The target was the protein component of ribonuclease P from Gammaproteobacteria.

Target sequence: MKKFPNEFGRSRKMTEGDDFKSTIIKGDRQNFSNFSLYSYPNYIGRARLGISVSRKVSKKAVIRNQLKRIVRETFRTRAGRLQAVDCFFKFRPTKYVPNRLLIKQELIESFSKLENTKPSRGY

Starting minibinder sequence: MSEEERDRREFLEFRDRMARELGYPDLEAYLEENGEVPEPLADALDRLPDDIEAIWMYDADGRLVDIIVRRVR

Folding the sequences together gives this model.
């Protein structure tokens, strides 16, 4: 049995892995054609990213992974401009094949709005 | 307990059991060292019902740090 320093004491344990539930329910929402962005202040001290791309968006895992990669890479280059905010991107099915250029444009717009917006909850 | 809370708890137990079989205390510890989901977990996530969504969680450096599920319908 391994002993972890970060398990020692139990007061440092990350226990509630559903932090984005509050973001979805209580957060600010931006709606775009390909996804919605939910955002909510956090107490972690750094921006965090959540992504959901269901099988309803595409049944091809390659495409779902490409969408997550685009979001993740855009976030990584811009995270230093964000306050301590949780960002949840929920993709939606559309009638048309996902347009990667449009998705990238919407992502840049969504992050720019977050970068210029004060936290809505004040903490 | 709501059905969503039960689904979430069952997934957490499942994913952490898979990590323990690989020698880690939980999935978070596995991800910290490996940076990728274990193959059996990736396969399970690919087979989720249409009314269950996985949320892939990353830190500010773009590292995968957690995966959770929720019911969407």
């Amino acid at each position: 049995m391994k002993k972890f320093p970060n398990e020692f004491g139990r007061s440092r344990k990350m226990t509630e892995g559903d932090d984005f539930k509050s973001t979805i329910i209580k957060g600010d929402r931006q709606n775009f054609s390909n996804f919605s962005l939910y955002s909510y202040p956090n107490y972690i001290g750094r921006a965090r990213l959540g992504i959901s791309v269901s099988r309803k968006v595409s049944k091809k895992a390659v495409i779902r992974n490409q969408l997550k990669r685009i979001v993740r890479e855009t976030f990584r280059t811009r995270a230093g401009r964000l306050q301590a905010v949780d960002c949840f991107f929920k993709f939606r099915p559309t009638k048309y094949v996902p347009n990667r250029l449009l998705i990238k444009q919407e992502l840049i717009e969504s992050f720019s709005k977050l970068e210029n917006t004060k936290p809505s909850r004040g903490y | 307990m709501s059905e969503e809370e039960r689904d979430r708890r069952e997934f957490l137990e499942f994913r952490d059991r898979m990590a323990r079989e690989l020698g880690y205390p939980d999935l978070e510890a596995y991800l910290e060292e490996n940076g990728e989901v274990p193959e059996p977990l990736a396969d399970a996530l690919d087979r989720l019902p249409d009314d269950i969504e996985a949320i892939w969680m990353y830190d500010a450096d773009g590292r995968l740090v957690d995966i959770i599920v929720r019911r969407v319908r």

All structures and outcomes below were predicted by a structural model and, though plausible, have not been checked by experiment.

Trial 1 made the swap P25K in a binder loop, where the proline had no lasting contact with the target. Predicted binding was essentially unchanged, and the starting design remained the baseline. The binder shifted on the target, but the lysine found no partner either.

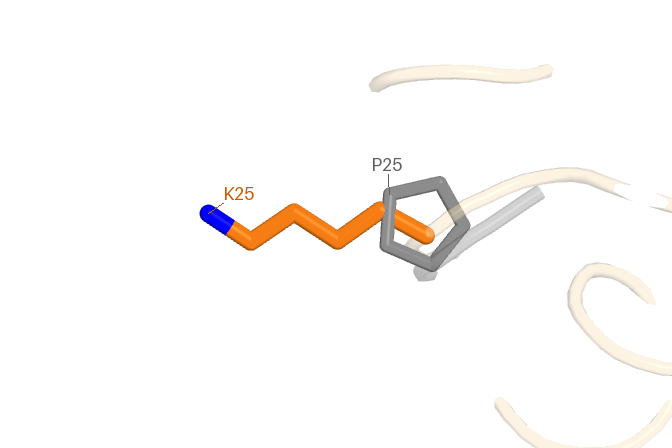
P25K, with the old binder overlaid on the new pose, the old side chain gray and the new one orange; target residues, blue in other close-ups, are too distant to appear. Throughout, dashed lines are the polar contacts of just the one model drawn; the discussion ignores those that don't recur across predictions.

Trial 2 combined G62A, I68G and V69A. Loop residue G62 had grazed target R72 and R76, while in the second strand I68 had rested on target G17 and V69 had no steady partner. The variant came out ahead in the prediction and became the baseline. In a shifted pose, A62 packed against target R76 and hydrogen-bonded through its backbone to target R72. Target D19 was brushed by G68 and bonded to the backbone of A69, and binder A60 gained a backbone pairing with target A47. Smaller side chains on the strand may have let the binder settle closer, although no swap could be credited individually.

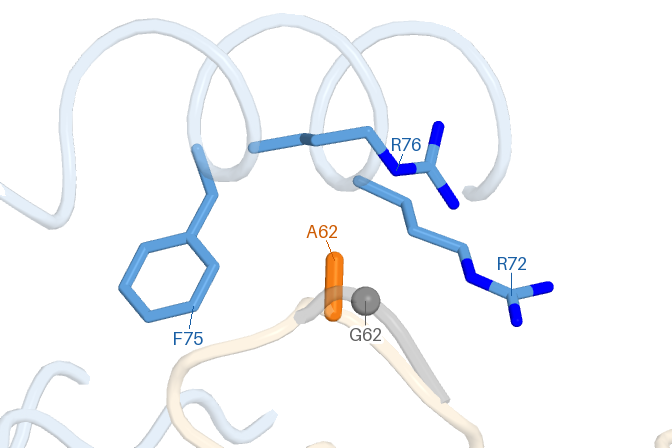
G62A with target R72, F75 and R76.

Trial 3 paired D46E with Y58L. In the third helix, D46 had formed a salt bridge with target R64 and a backbone hydrogen bond to target R55. In the first strand, Y58 had paired with the backbone of target L49 and lain against target L49, I51 and R72. The result was a large predicted loss, and the pair was dropped. The variant could not be placed reliably, perhaps because leucine could not cover the surface that the aromatic ring had.

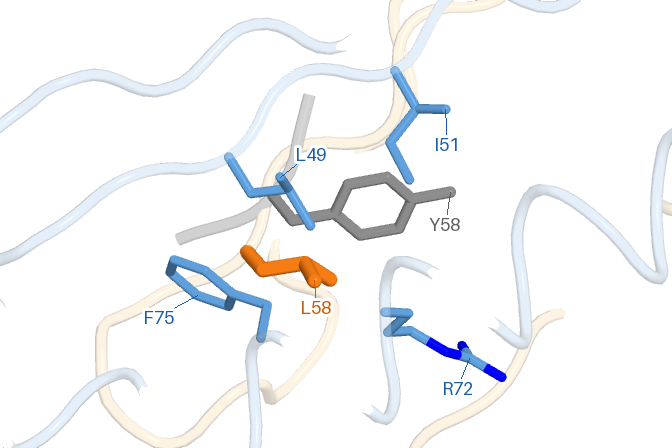
Y58L with target L49, I51, R72 and F75.

Trial 4 altered the loop between the binder's strands with D59P, A60G and R63V. D59 had skimmed target A47 and F75, and R63 had skimmed target R72, while A60 had leaned on target R46 and paired with the backbone of target A47. This design fell far behind the baseline in the prediction. No dependable binding arrangement emerged; a rigid proline beside a flexible glycine may have distorted the loop.

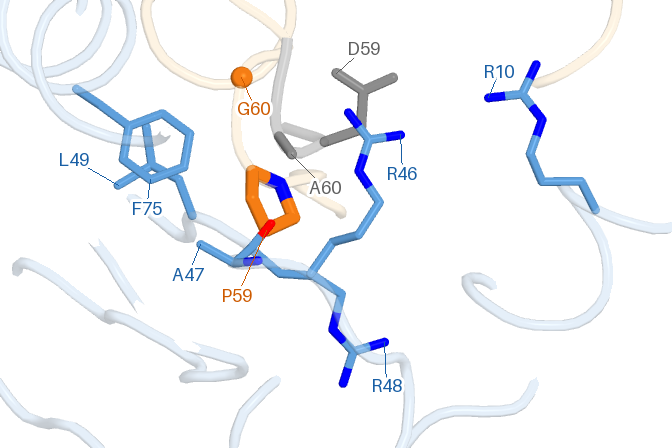
A60G and D59P, overlaid on the earlier design's pose, with target R10, R46, A47, R48, L49 and F75.

Trial 5 tested W56Y in the first strand, where tryptophan had paired with the backbone of target I51 and rested against target K68. The prediction was about level, so the baseline kept W56. Despite a shift in pose, tyrosine preserved both contacts and added a hydrogen bond to K68, suggesting that either aromatic ring suited the lysine's long side chain.

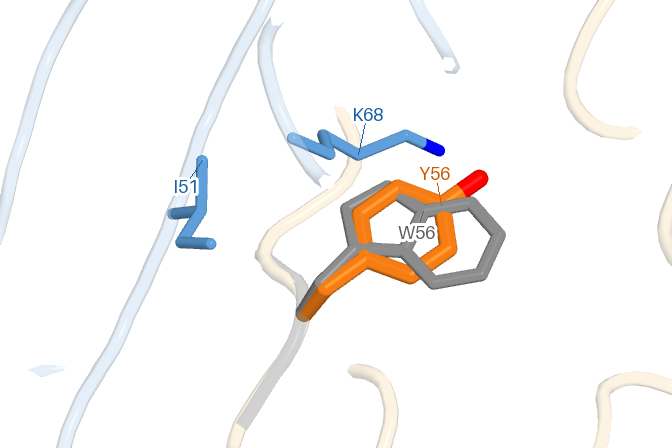
W56Y with target I51 and K68.

Trial 6 made D46E alone, replacing the aspartate that had engaged target R64 and R55. The variant was predicted to bind more tightly and became the baseline. E46 kept the R64 salt bridge, the backbone bond to R55 passed to binder P49, and binder E28 came against target K13. The longer side chain probably preserved the charge pair while letting neighboring residues sit more favorably. This also pointed to Y58L as the likely source of the loss in trial 3.

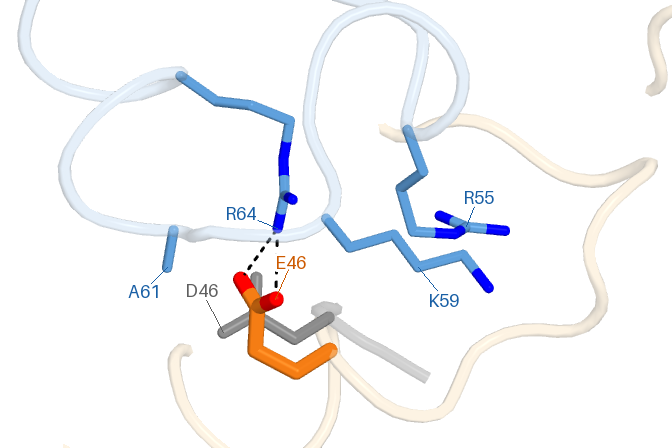
D46E with target R55, K59, A61 and R64.

Trial 7 introduced R47D, A54V and I55V. Helix residue R47 had no stable target contact. In the first strand, the A54 backbone had bonded to target S52, and I55 had lain against target D19 and F88. Predicted binding hardly moved, and the baseline stood. In a shifted pose, D47 stayed unengaged, V54 only grazed target I51 and S52, and V55 retained F88. Binder E28, P49 and E53 lost contacts, possibly offset by new hydrogen bonds from binder E46 to target R55 and from binder R70 to target D19.

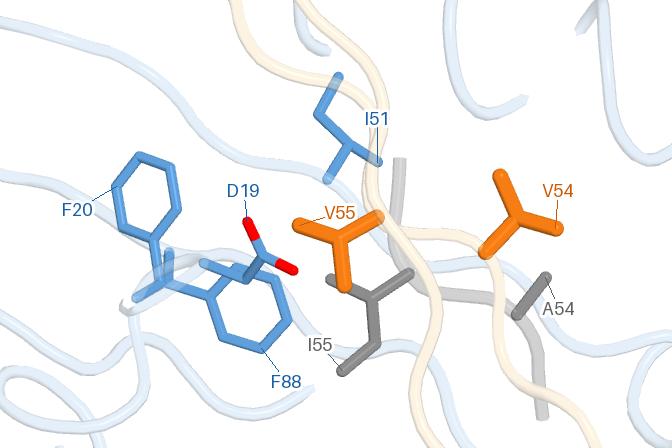
I55V and A54V with target D19, F20, I51 and F88.

Trial 8 combined I52Q, D59I and A62Y. The backbone of I52, in the first strand, had bonded to target R55, while D59 had rested on target M14 and A62 had engaged target R72 and R76. The variant was predicted to bind far worse and was set aside. It had no reliable placement. Tyrosine may have been too bulky for the alanine's site, but the other swaps could also have contributed.

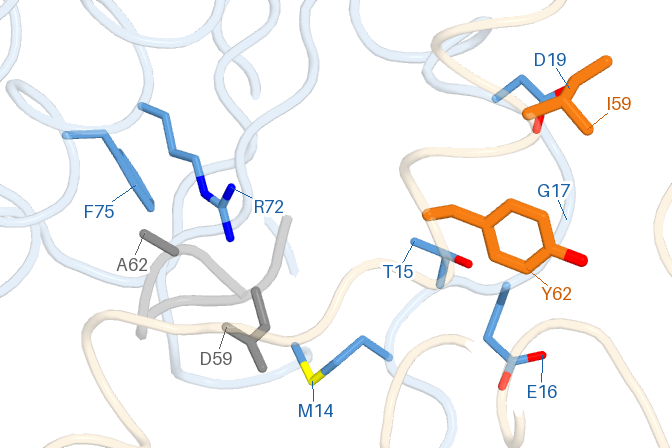
A62Y and D59I, overlaid on the earlier design's pose, with target M14, T15, E16, G17, D19, R72 and F75.

Trial 9 isolated R47D, at an arginine with no steady target partner. It came out behind in the prediction and was not kept. D47 made no contact either, but binder L48 and P49 lost their backbone bonds to target R55, while binder A69 regained one to target D19. The charge reversal may have unsettled the adjoining loop, a cost perhaps masked by the accompanying swaps in trial 7.

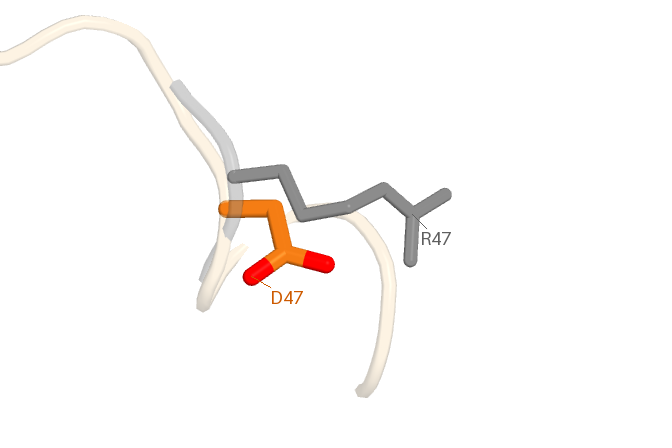
R47D, with no target residue near enough to draw.

Trial 10 made D26Y, E32D and L45P. Loop residue D26 had brushed target K13, E32 in the second helix had no regular contact, and L45 in the third had brushed target R55. A large predicted loss left the baseline in place. The binder moved, bringing Y26 against target F4 and N6 and the first helix against target M14. P45 grazed target A61, D32 remained free, and the bond from binder P49 to target R55 disappeared. Proline plausibly disrupted the third helix, outweighing the added packing.

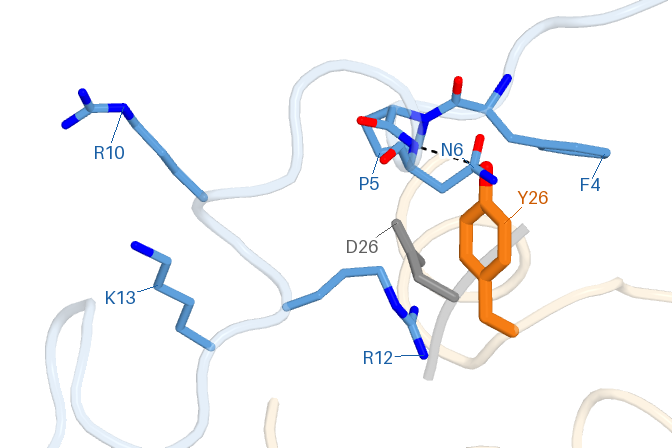
D26Y with target F4, P5, N6, R10, R12 and K13.

Trial 11 paired R47D with I52V; of the old residues, only I52 had held the target, through its backbone bond to R55. The variant was predicted to bind more weakly and was discarded. Neither new residue made a lasting contact, and binder P49 again lost target R55. R47D alone could have explained the direction of this result.

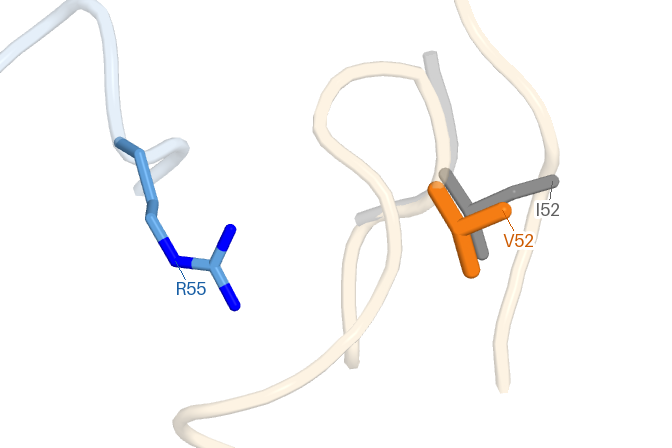
I52V with target R55.

Trial 12 introduced E53L, A60E and A69H. In the first strand, E53 had hydrogen-bonded to target S52 and S54, while A60 had engaged target R46 and A47, and A69 had lightly touched target D19. The design came out far behind in the prediction and was not adopted. L53 lay against target K90 but could not replace the serine bonds. E60 still met R46 without pairing to A47, and H69 had no partner. These losses, with those of the loop's bonds to target R55, probably outweighed new salt bridges to target K21 and K68.

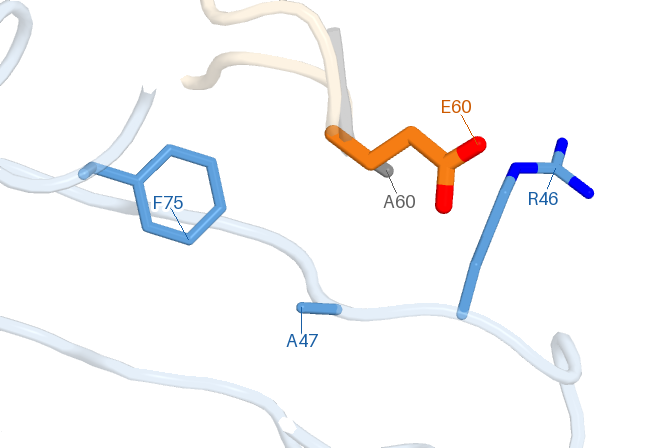
A60E with target R46, A47 and F75.

Trial 13 tested E46Y, replacing the glutamate that had bridged to target R64. Predicted binding was much weaker, so E46 stayed. Tyrosine packed against target A61 and R64 and bonded to the backbone of target K59, but the pose shifted and contacts with target K13, S52 and R55 were lost. A neutral ring apparently could not stand in for an acid at this basic patch.

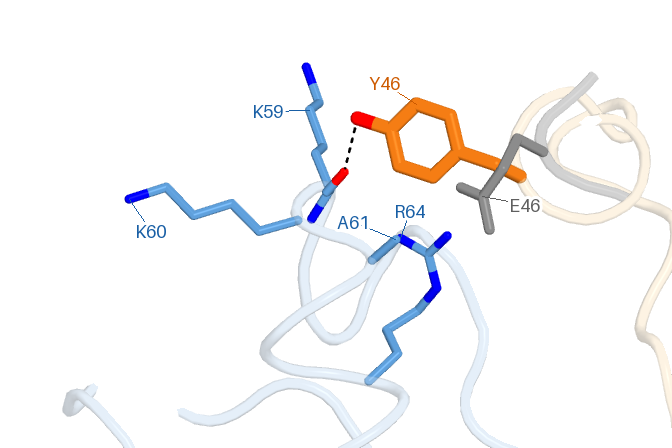
E46Y with target K59, K60, A61 and R64.

Trial 14 combined L45D, M57L and A62P. L45 had grazed target R55, M57 in the first strand had nestled against target T15, D19 and F20, and A62 had engaged target R72 and R76. The predicted loss was large, and the baseline was retained. With no trustworthy pose, the contacts offered no explanation. Branched leucine may have fitted less well than flexible methionine, or proline may have strained the loop.

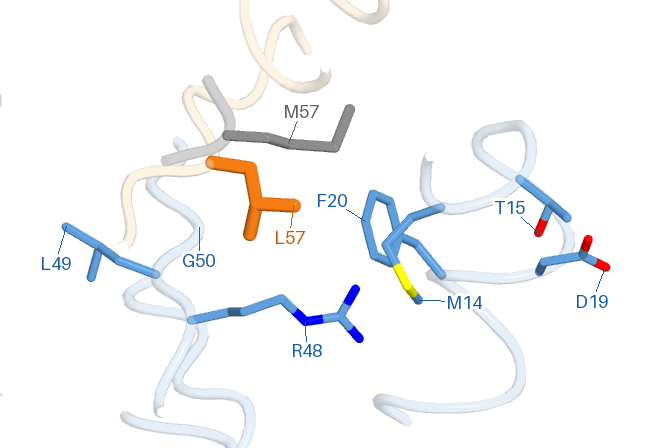
M57L with target M14, T15, D19, F20, R48, L49 and G50.

Trial 15 made E46S, A60K and A62Y. On the target, E46 had held R64, A60 had met R46 and A47, and A62 had met R72 and R76. The variant was predicted to bind far more weakly and was dropped. No convincing complex was found. Removing an acid and adding a lysine near target arginines was probably unfavorable, and tyrosine may have crowded the loop, as suspected in trial 8.

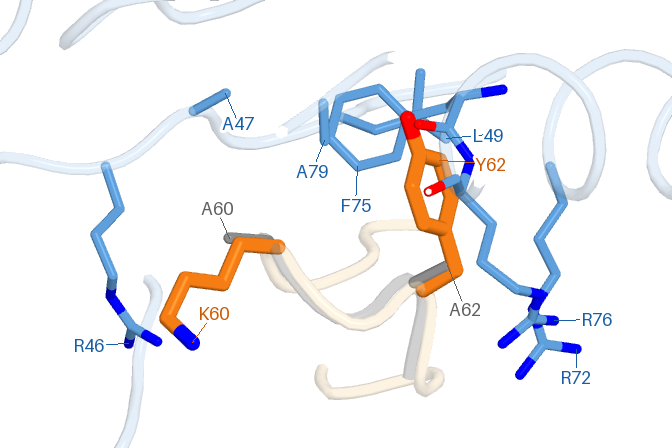
A62Y and A60K, overlaid on the earlier design's pose, with target R46, A47, L49, R72, F75, R76 and A79.

Trial 16 paired E21A with A54V. E21, in the first helix, had no persistent target contact, and the A54 backbone had bonded to target S52. The pair gave a predicted gain and became the baseline. A21 remained unengaged, and V54 only brushed target I51 and S52. Binder E4 gained a salt bridge with target K21 and binder R70 bonded to the backbone of target D19, while binder E53 stopped packing against target S54. The benefit seemed indirect, perhaps reflecting valine's preference for strands or alanine's for helices, and neither swap was tested alone.

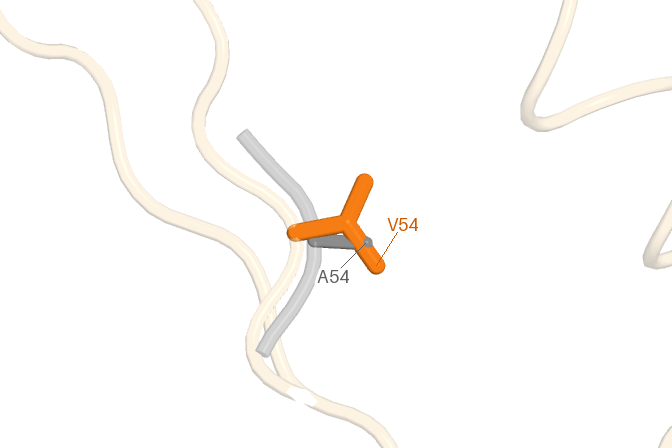
A54V, with no target residue near enough to draw.

The design from trial 16 was the best overall. It carried E21A, D46E, A54V, G62A, I68G and V69A, had a confidently modelled interface, and was predicted to bind far better than the starting design.

Final sequence: MSEEERDRREFLEFRDRMARALGYPDLEAYLEENGEVPEPLADALERLPDDIEVIWMYDADARLVDIGARRVR

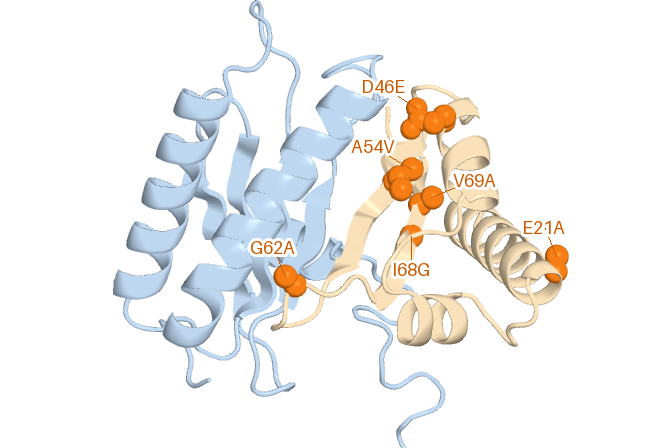
The final complex, with the target pale blue, the binder pale orange and the side chains that differ from the start shown as orange spheres.

Overall, the predictions favored a binder strand paired with the backbone of target L49 and I51. Along it, binder I55 (or possibly valine) and M57 supplied hydrophobic packing against target F88 and F20, respectively. Tryptophan or tyrosine at binder position 56 covered target K68, binder Y58 lay across target L49, I51 and R72, and acidic binder E53 met target S52 and K90. In the next loop, small alanines at 60 and 62 accompanied backbone bonds to target A47 and R72.

Around this core, the predictions favored acids facing the target's basic residues, most clearly glutamate at binder position 46 opposite target R64. In the final model, binder E4, E28, D50 and D61 likewise paired with target K13, K21, R46 and R55 between them, and the backbone of binder L45, L48 and P49 held target R55. The predictions disfavored tyrosine at 46, aspartate at 47 and probably leucine at 58. On the weaker evidence of combined swaps, they also argued against removing the acid at 53, placing proline in the third helix, or putting proline or bulky residues in the loop between the strands.